Side-chain swaps in a minibinder against a Nitrososphaerota metallo-beta-lactamase domain-containing protein

Target sequence: MFVYHTPGHSKDSICLVGDGKIFSGDTLFVGNCGRIDLPGGSASELYHSLFDVLHSLDDNLVMYPGHDYGMAATSTIGNEKTTNPVMQKITEDSFVDRMGG

Starting binder sequence: SIDRILERLVDEALARNADGVRLLRARGERPSPGLRRDLRDLIIQPARRAFGFDINDPDDAARMPDAIRRF

The two are predicted to dock like this:
């Protein structure tokens, strides 16, 4: 099991990776991401967690988010890199503006 | 029990987050007071789905600790 520090939703958010799986917690959901407007949230930290950490992971990892918000219950990292709006690489400043921060 | 094994998974995840703890210390910050409870909720429920176990089936419940331990 590998643990990745992926702040953004909270200062201590993590993702767990192993056995072809990722538990993305409240960092990344199917088709969305965790909110950054609660205490400890940061759009800039989330940007680096998504693009410096999660984008580098194996596309074939099956993603199990911490919450199921009515979209598909699971996805893959590769699918989220392709289809999730928050995983489309843009500048950090543009990302922060999009997230409302 | 299954819940105790899943709790140990949460403990192991916290112990292995050395880089996250080091980063918070460098900033003069501490982990949030509810971090363990939050990780339990974020990990235990998805782990049941991820490993395909029905905890009410004794055969599945017996296999769950080994699958999680290997994770």
């Amino acid at each position: 099991m590998f643990v990745y520090h992926t702040p953004g939703h909270s200062k201590d958010s993590i993702c767990l990776v192993g056995d072809g799986k990722i538990f993305s917690g409240d960092t990344l959901f199917v088709g969305n991401c965790g909110r950054i407007d609660l205490p400890g949230g940061s759009a800039s930290e989330l940007y680096h967690s998504l693009f410096d950490v999660l984008h580098s992971l194996d596309d074939n990892l099956v993603m199990y988010p911490g919450h199921d918000y009515g979209m598909a219950a699971t996805s893959t990292i590769g699918n989220e890199k392709t289809t999730n709006p928050v995983m489309q690489k843009i500048t950090e400043d543009s990302f922060v503006d999009r997230m409302g921060g | 029990s299954i819940d105790r094994i899943l709790e140990r998974l949460v403990d192991e995840a916290l112990a292995r987050n050395a880089d996250g703890v080091r980063l918070l210390r460098a900033r003069g910050e501490r982990p949030s007071p509810g971090l363990r409870r939050d990780l339990r909720d974020l990990i235990i429920q998805p782990a049941r789905r991820a490993f395909g176990f029905d905890i009410n089936d004794p055969d599945d419940a017996a296999r769950m600790p080994d699958a999680i331990r290997r994770f």

The site examined on this archaeal target comprised strand residues, including Val3, His5, Ile14, Leu16, Phe23 and Tyr64, loop residues such as Met1, Lys11 and Asp12, and the helical Glu45. All structures and all effects of sequence changes were computed, and none was measured. Each round altered the parent, meaning the best design so far. The 71-residue helical starting binder could not be placed reliably on the target.

Under L23R and L42Q, in round 1, predicted affinity moved sharply upward, and the pair was kept. The binder now took a defined position, with Arg23 of helix 2 against target His5, and Gln42 of helix 3 against target Gly25 and Asp26, hydrogen bonding to the latter. Polar side chains plausibly suited these partners better than leucines, though neither swap was tested alone.

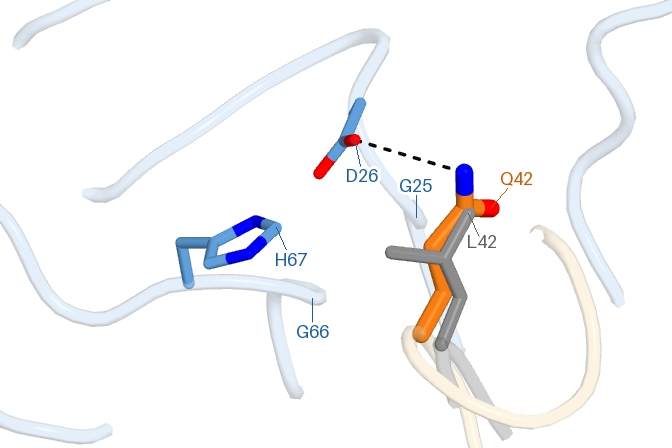
L42Q near target Gly25, Asp26, Gly66 and His67, with the old side chain gray, the new one orange and target residues blue. Only one of the repeated predictions is pictured each time, with dashes for its possible hydrogen bonds; only those that persist from model to model count as bonds in the text.

When R16I and F71V were introduced in round 2, predicted binding was greatly weakened, and the parent was retained. Arg16, in helix 1, had touched target Val3 and hydrogen bonded to the Met1 backbone. The C-terminal Phe71 had made a backbone hydrogen bond with target Met1 and nestled among Met1, Leu16, Val17, Gly18 and Phe23. The variant had no settled placement, perhaps because valine underfilled that patch or isoleucine lacked arginine's bonding group.

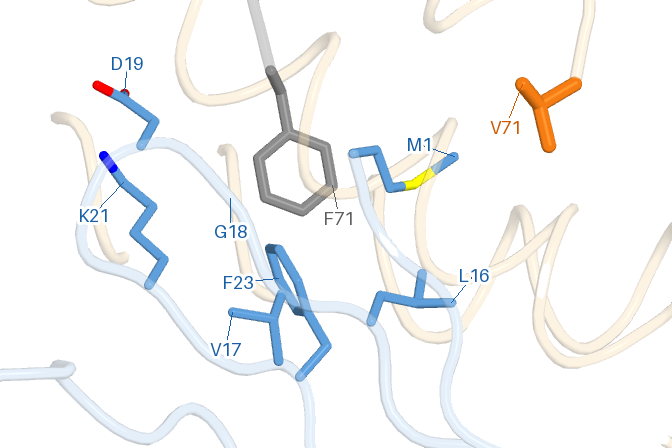
F71V laid onto the parent's pose, near target Met1, Leu16, Val17 and Phe23.

In round 3, R27M with F71W pushed predicted binding far downward and was discarded. No dependable binding mode remained. Methionine could not reproduce the salt bridge from Arg27, in helix 2, to target Glu45, and tryptophan may have been too bulky for the space Phe71 occupied.

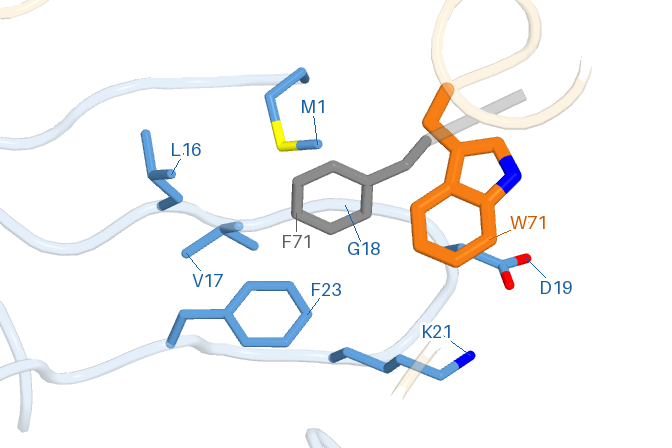
F71W near target Met1, Leu16, Gly18 and Phe23.

Predicted affinity following L9V, D19I, R49K and A50T, in round 4, decreased steeply, and the set was dropped. Leu9 had touched target Met1, while Asp19 had no stable partner. In helix 3, Arg49 had rested on target Tyr64 and Ala73, and Ala50 on Lys21, Phe23 and Tyr64. The variant's position was uncertain; branched threonine may have crowded a close fit, but any of the four could have contributed.

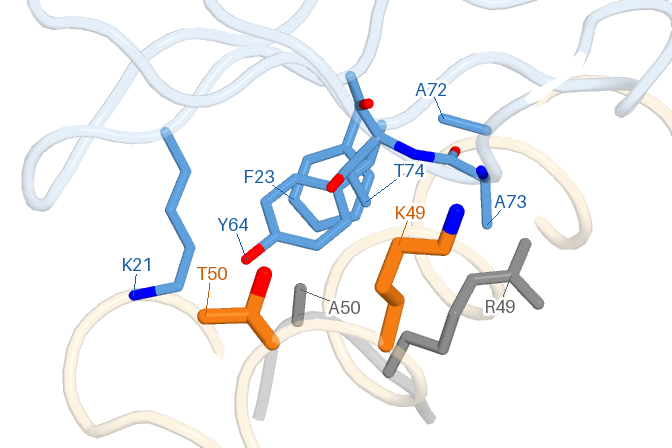
A50T and R49K laid onto the parent's pose, near target Lys21, Phe23, Tyr64 and Ala73.

Under L35A and P46K, both in helix 3, modelled affinity moved far downward in round 5, so the parent stood. Leu35 had lain against target Asp12, and Pro46 against Phe23 and Tyr64. Shrinking the first and bringing charge onto aromatic rings at the second could each explain why the binder no longer docked convincingly.

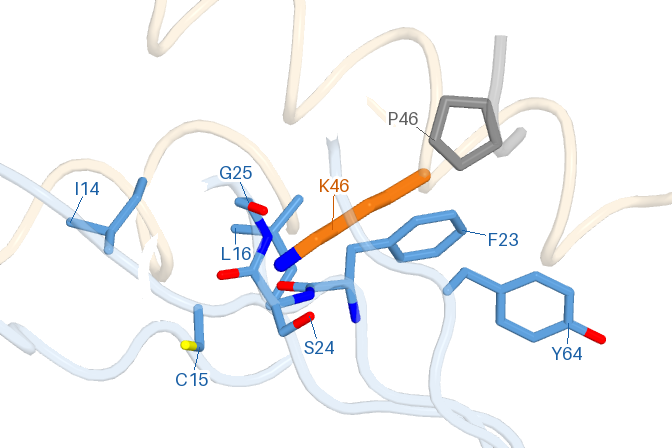
P46K laid onto the parent's pose, near target Leu16, Phe23 and Tyr64.

When E12G was introduced into helix 1 in round 6, predicted binding was improved, and the variant became the parent. Glu12 had pressed against target Met1, which glycine only grazed. Binder Arg16 now leaned on Met1 and lost its hydrogen bond to that residue's backbone. Removing an acid from beside a nonpolar side chain may have helped.

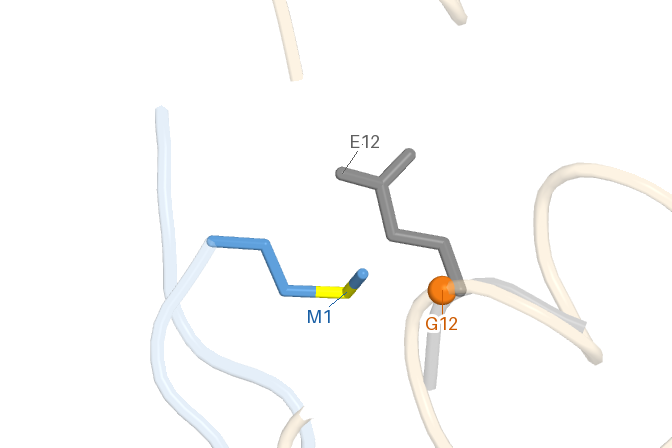
E12G beside target Met1.

In round 7, D38I, P46V and N56D together pushed predicted binding upward and were carried forward. Asp38, in helix 3, had lacked a steady partner, whereas Ile38 met target Asp12 and Ile14, plausibly adding hydrophobic burial. Val46 kept target Phe23 but left Tyr64, and loop position 56 stayed out of contact. The binder also shifted: Leu9, Ala13 and Arg16 lost contacts, while its Asn17 reached target Phe2 and hydrogen bonded to the Met1 and Val3 backbone.

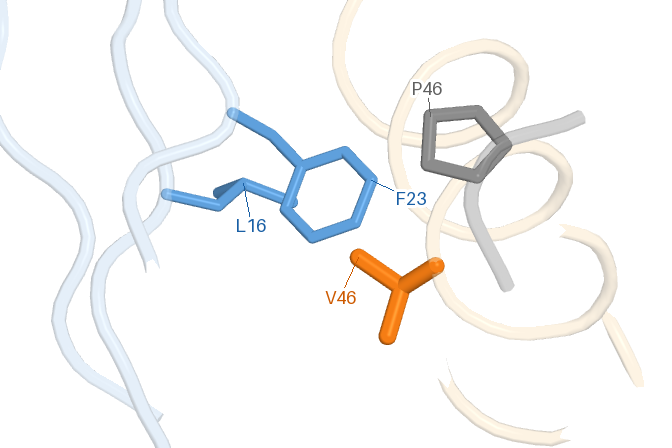
P46V near target Leu16 and Phe23, with the old binder laid onto the new pose.

Computed affinity following L35H and I43M, in round 8, decreased, and neither was kept. His35 still touched target Asp12 but lacked the hydrogen bond made by the Leu35 backbone. Met43, also in helix 3, touched target Met1 as Ile43 had. The lost bond or histidine's polarity may have mattered.

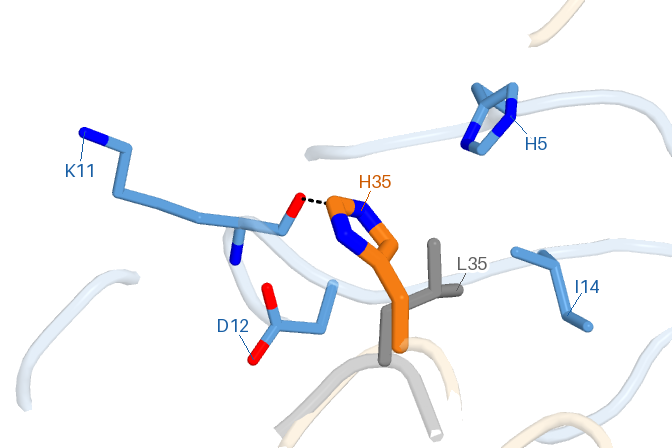
L35H near target His5, Lys11, Asp12 and Ile14.

Under L35I and R49P, in round 9, predicted affinity moved steeply downward, and the pair was rejected. Leu35 had engaged target Asp12, while Arg49 had lain across target Phe23 and Tyr64 and hydrogen bonded to the Pro65 backbone. The variant could not be positioned with confidence. Proline lacked arginine's reach and may also have distorted helix 3.

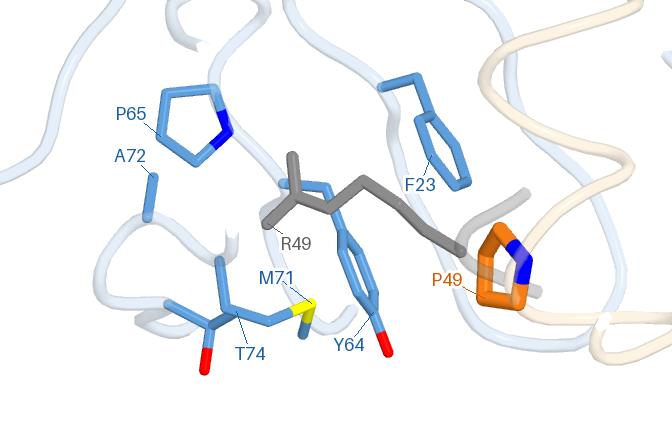
R49P laid onto the parent's pose, near target Phe23, Tyr64 and Pro65.

When N17W, R25Y and F71R were introduced in round 10, modelled binding was severely weakened, leaving the parent in place. No reliable arrangement emerged. Arg25 had made no lasting contact, but tryptophan replaced the small amide of Asn17 at the target backbone, and arginine brought positive charge to where Phe71 had met target Met1, Lys21 and Phe23.

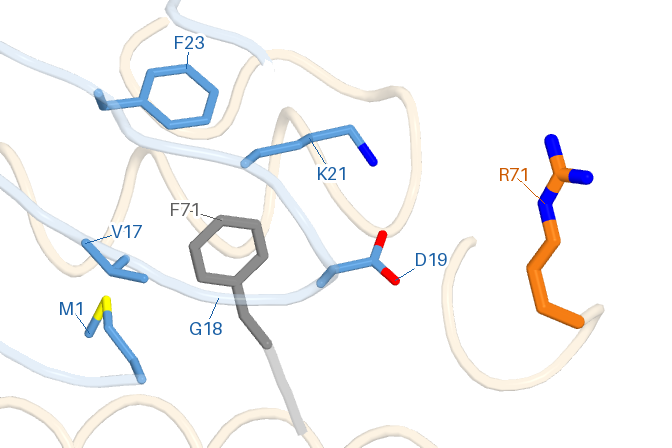
F71R laid onto the parent's pose, near target Met1, Asp19, Lys21 and Phe23.

In round 11, R30P, Q42L and A61V pushed predicted binding neither way and were not adopted. Positions 30 and 61 stayed off the target. Leu42 retained the packing of Gln42 on target Ile14 and Leu16 but lost its hydrogen bonds to the Ile14 and Phe23 backbone. Binder Arg49 gained a bond to the target Ala73 backbone, while Leu35 lost its bond to target Asp12 and Ile43 left Met1. The glutamine's bonds thus appeared dispensable in this combination.

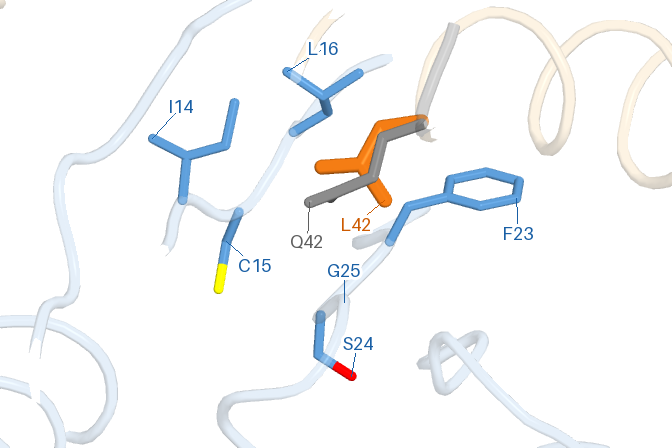
Q42L near target Ile14, Leu16 and Phe23.

Expected affinity following P31R and F71E, in round 12, decreased greatly, and both were discarded. The complex became ill defined. Pro31 had no regular target contact, though it may have shaped its loop. Glutamate probably suited the Phe71 patch poorly, given the nonpolar Met1 and Phe23 and acidic Asp19 of the target.

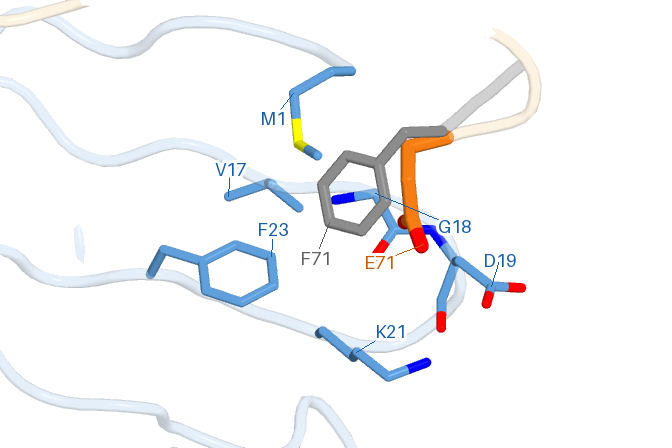
F71E near target Met1, Asp19, Lys21 and Phe23.

Under R16E, A18P, G20V and E29L, in round 13, predicted affinity moved upward, giving a new parent. None of the old residues had held a steady contact. Now Val20, in helix 2, rested on target Val3 and loop residue Leu29 on Lys11, while Glu16 only brushed Met1 and Pro18 remained clear. Binder Arg27 also formed a salt bridge with target Glu45. Added nonpolar packing was a plausible, though unisolated, cause.

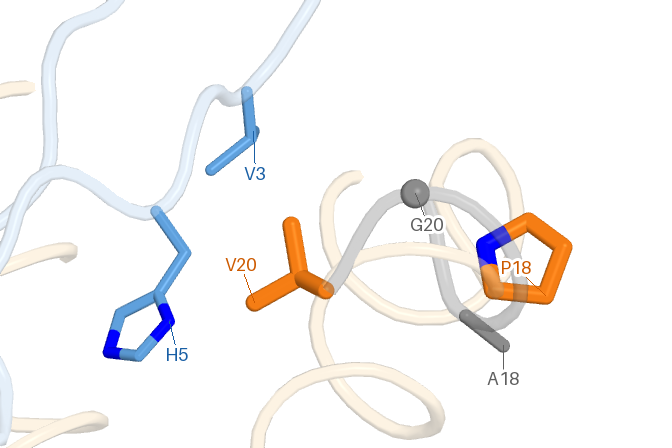
G20V and A18P near target Val3 and His5, with the old binder laid onto the new pose.

When L24R and L35F were introduced in round 14, predicted binding was improved, and both were retained. Arg24, in helix 2, kept leucine's contact with target His5 and added a salt bridge to Asp12 and a hydrogen bond to the Lys11 backbone. Phe35 spanned target Asp12 and Ile14, where leucine had reached only Asp12. These gains apparently outweighed the loss of hydrogen bonds to Asp12 from binder Ser32 and the position 35 backbone.

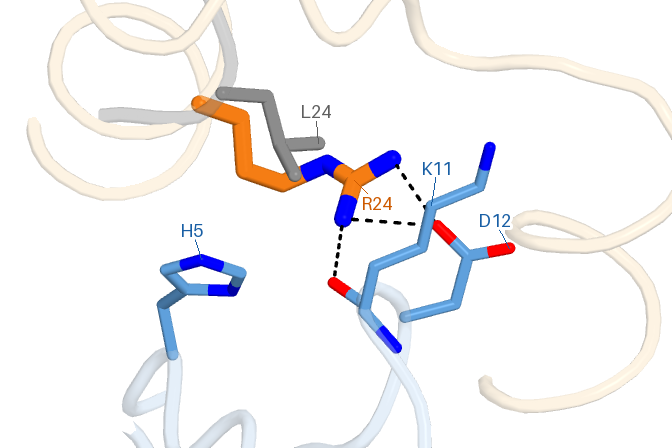
L24R near target His5, Lys11 and Asp12.

In round 15, F35I alone pushed modelled binding downward, so phenylalanine stayed. Isoleucine touched target Asp12 but no longer reached Ile14, and binder Arg24 lost its bond to the target Lys11 backbone. This suggested that the ring's reach mattered beyond hydrophobicity alone.

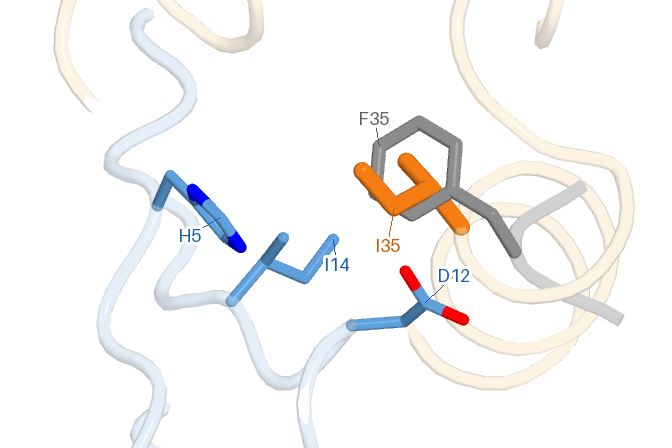
F35I near target His5, Asp12 and Ile14.

Predicted affinity following F35N and I38Y, in round 16, decreased sharply, and the parent was kept. Asn35 made a backbone hydrogen bond to target Asp12 and Tyr38 touched that residue, but both lost Ile14. The binder shifted, parting its Leu39 from target Ile14 and Leu29 from Lys11, and breaking the Arg24 salt bridge. A new contact between binder Ile68 and target Met1 evidently did not compensate.

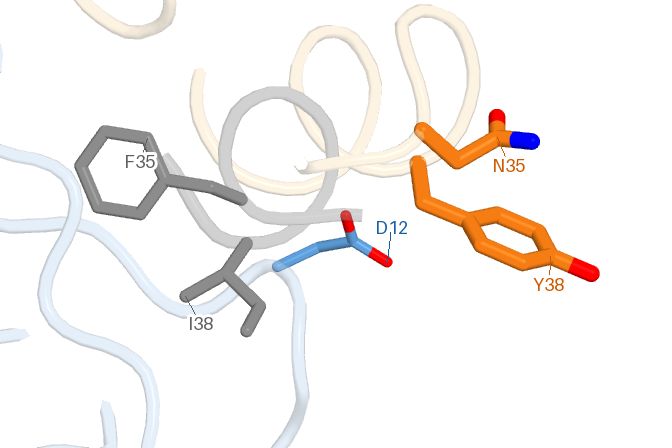
I38Y and F35N beside target Asp12, with the old binder laid onto the new pose.

Under A13E, in round 17, computed affinity moved downward, and the swap was dropped. Ala13, in helix 1, had scarcely met target Val3. Glu13 instead lay against target Met1, which binder Ile43 no longer touched. As round 6 had suggested, glutamate pressed onto this methionine seemed unfavorable.

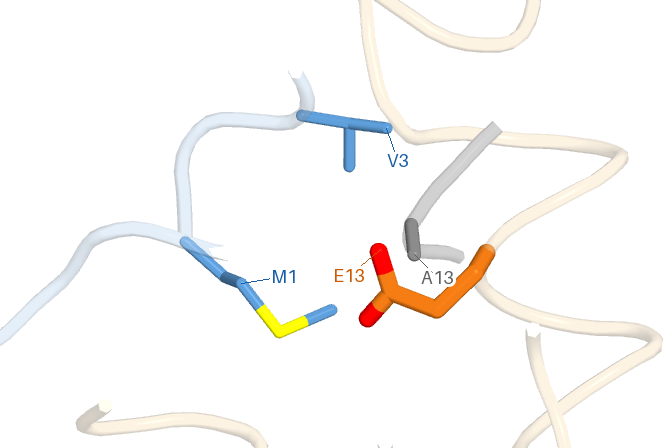
A13E near target Met1 and Val3.

When I38Q and Q42L were introduced in round 18, predicted binding was weakened, and neither was adopted. Gln38 hydrogen bonded to target Ser10 and still touched Asp12, but gave up Ile14. Leu42 again kept its packing without the hydrogen bonds, and binder Ile43 left target Met1. Because Q42L had been tolerated in round 11, I38Q was the likelier cause, although the backgrounds differed.

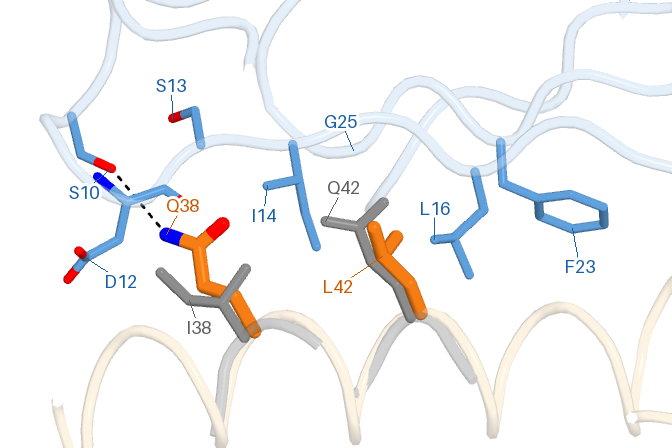
Q42L and I38Q near target Ser10, Asp12, Ile14, Leu16 and Phe23.

In round 19, S32Y with Q45R pushed predicted binding far downward and was rejected. Loop position 32 barely met target Asp12 before or after. Arg45, in helix 3, kept glutamine's contact with target Phe23 and added packing on Gly66 and a hydrogen bond to its backbone. These contacts did not explain the drop.

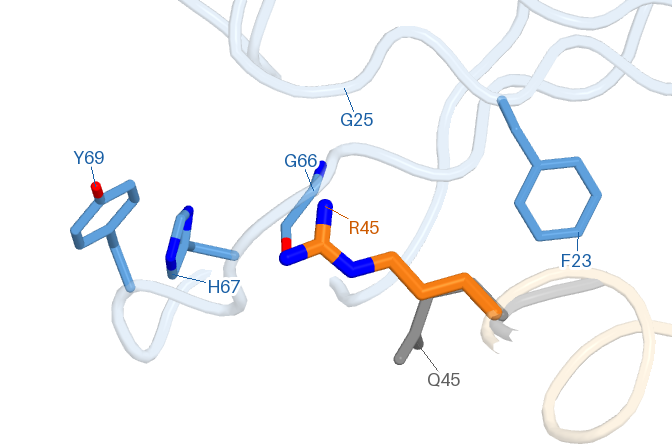
Q45R near target Phe23, Gly25 and Gly66.

The best design was the parent from round 14, carrying E12G, R16E, A18P, G20V, L23R, L24R, E29L, L35F, D38I, L42Q, P46V and N56D. It had a confidently modelled interface and far stronger predicted binding than the start.

Final binder sequence: SIDRILERLVDGALAENPDVVRRRRARGLRPSPGFRRILRDQIIQVARRAFGFDIDDPDDAARMPDAIRRF

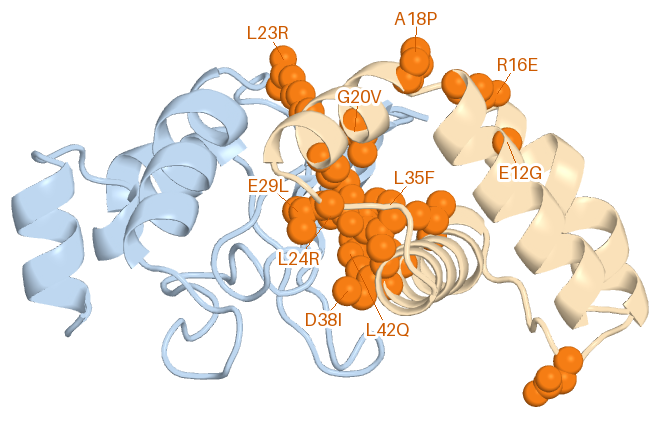
The final complex, with the target pale blue, the binder pale orange and side chains differing from the start as orange spheres.

Overall, the predictions favored hydrophobic cover of the target's strands from helix 3. Binder Phe35, Ile38 and Leu39 covered target Ile14, with the clearest evidence for a large ring at 35. Gln42 met target Ile14 and Leu16, Ile43 met Met1, and Gln45, Val46, Arg49 and a small Ala50 surrounded target Phe23. Binder Phe71 lay between target Met1 and Phe23; every variant replacing it fared far worse, though each carried other swaps.

Elsewhere the predictions favored matched chemistry: an amide at binder position 17 for the target's Met1 and Val3 backbone, nonpolar residues at 20 and 29 for Val3 and the stem of Lys11, and arginines at 24 and 27 for Asp12 and His5. They disfavored glutamate packed against target Met1 and swaps that uncovered Ile14 and, less certainly, lysine at binder position 46 or proline at 49. Extra hydrogen bonds alone did not ensure stronger predicted binding.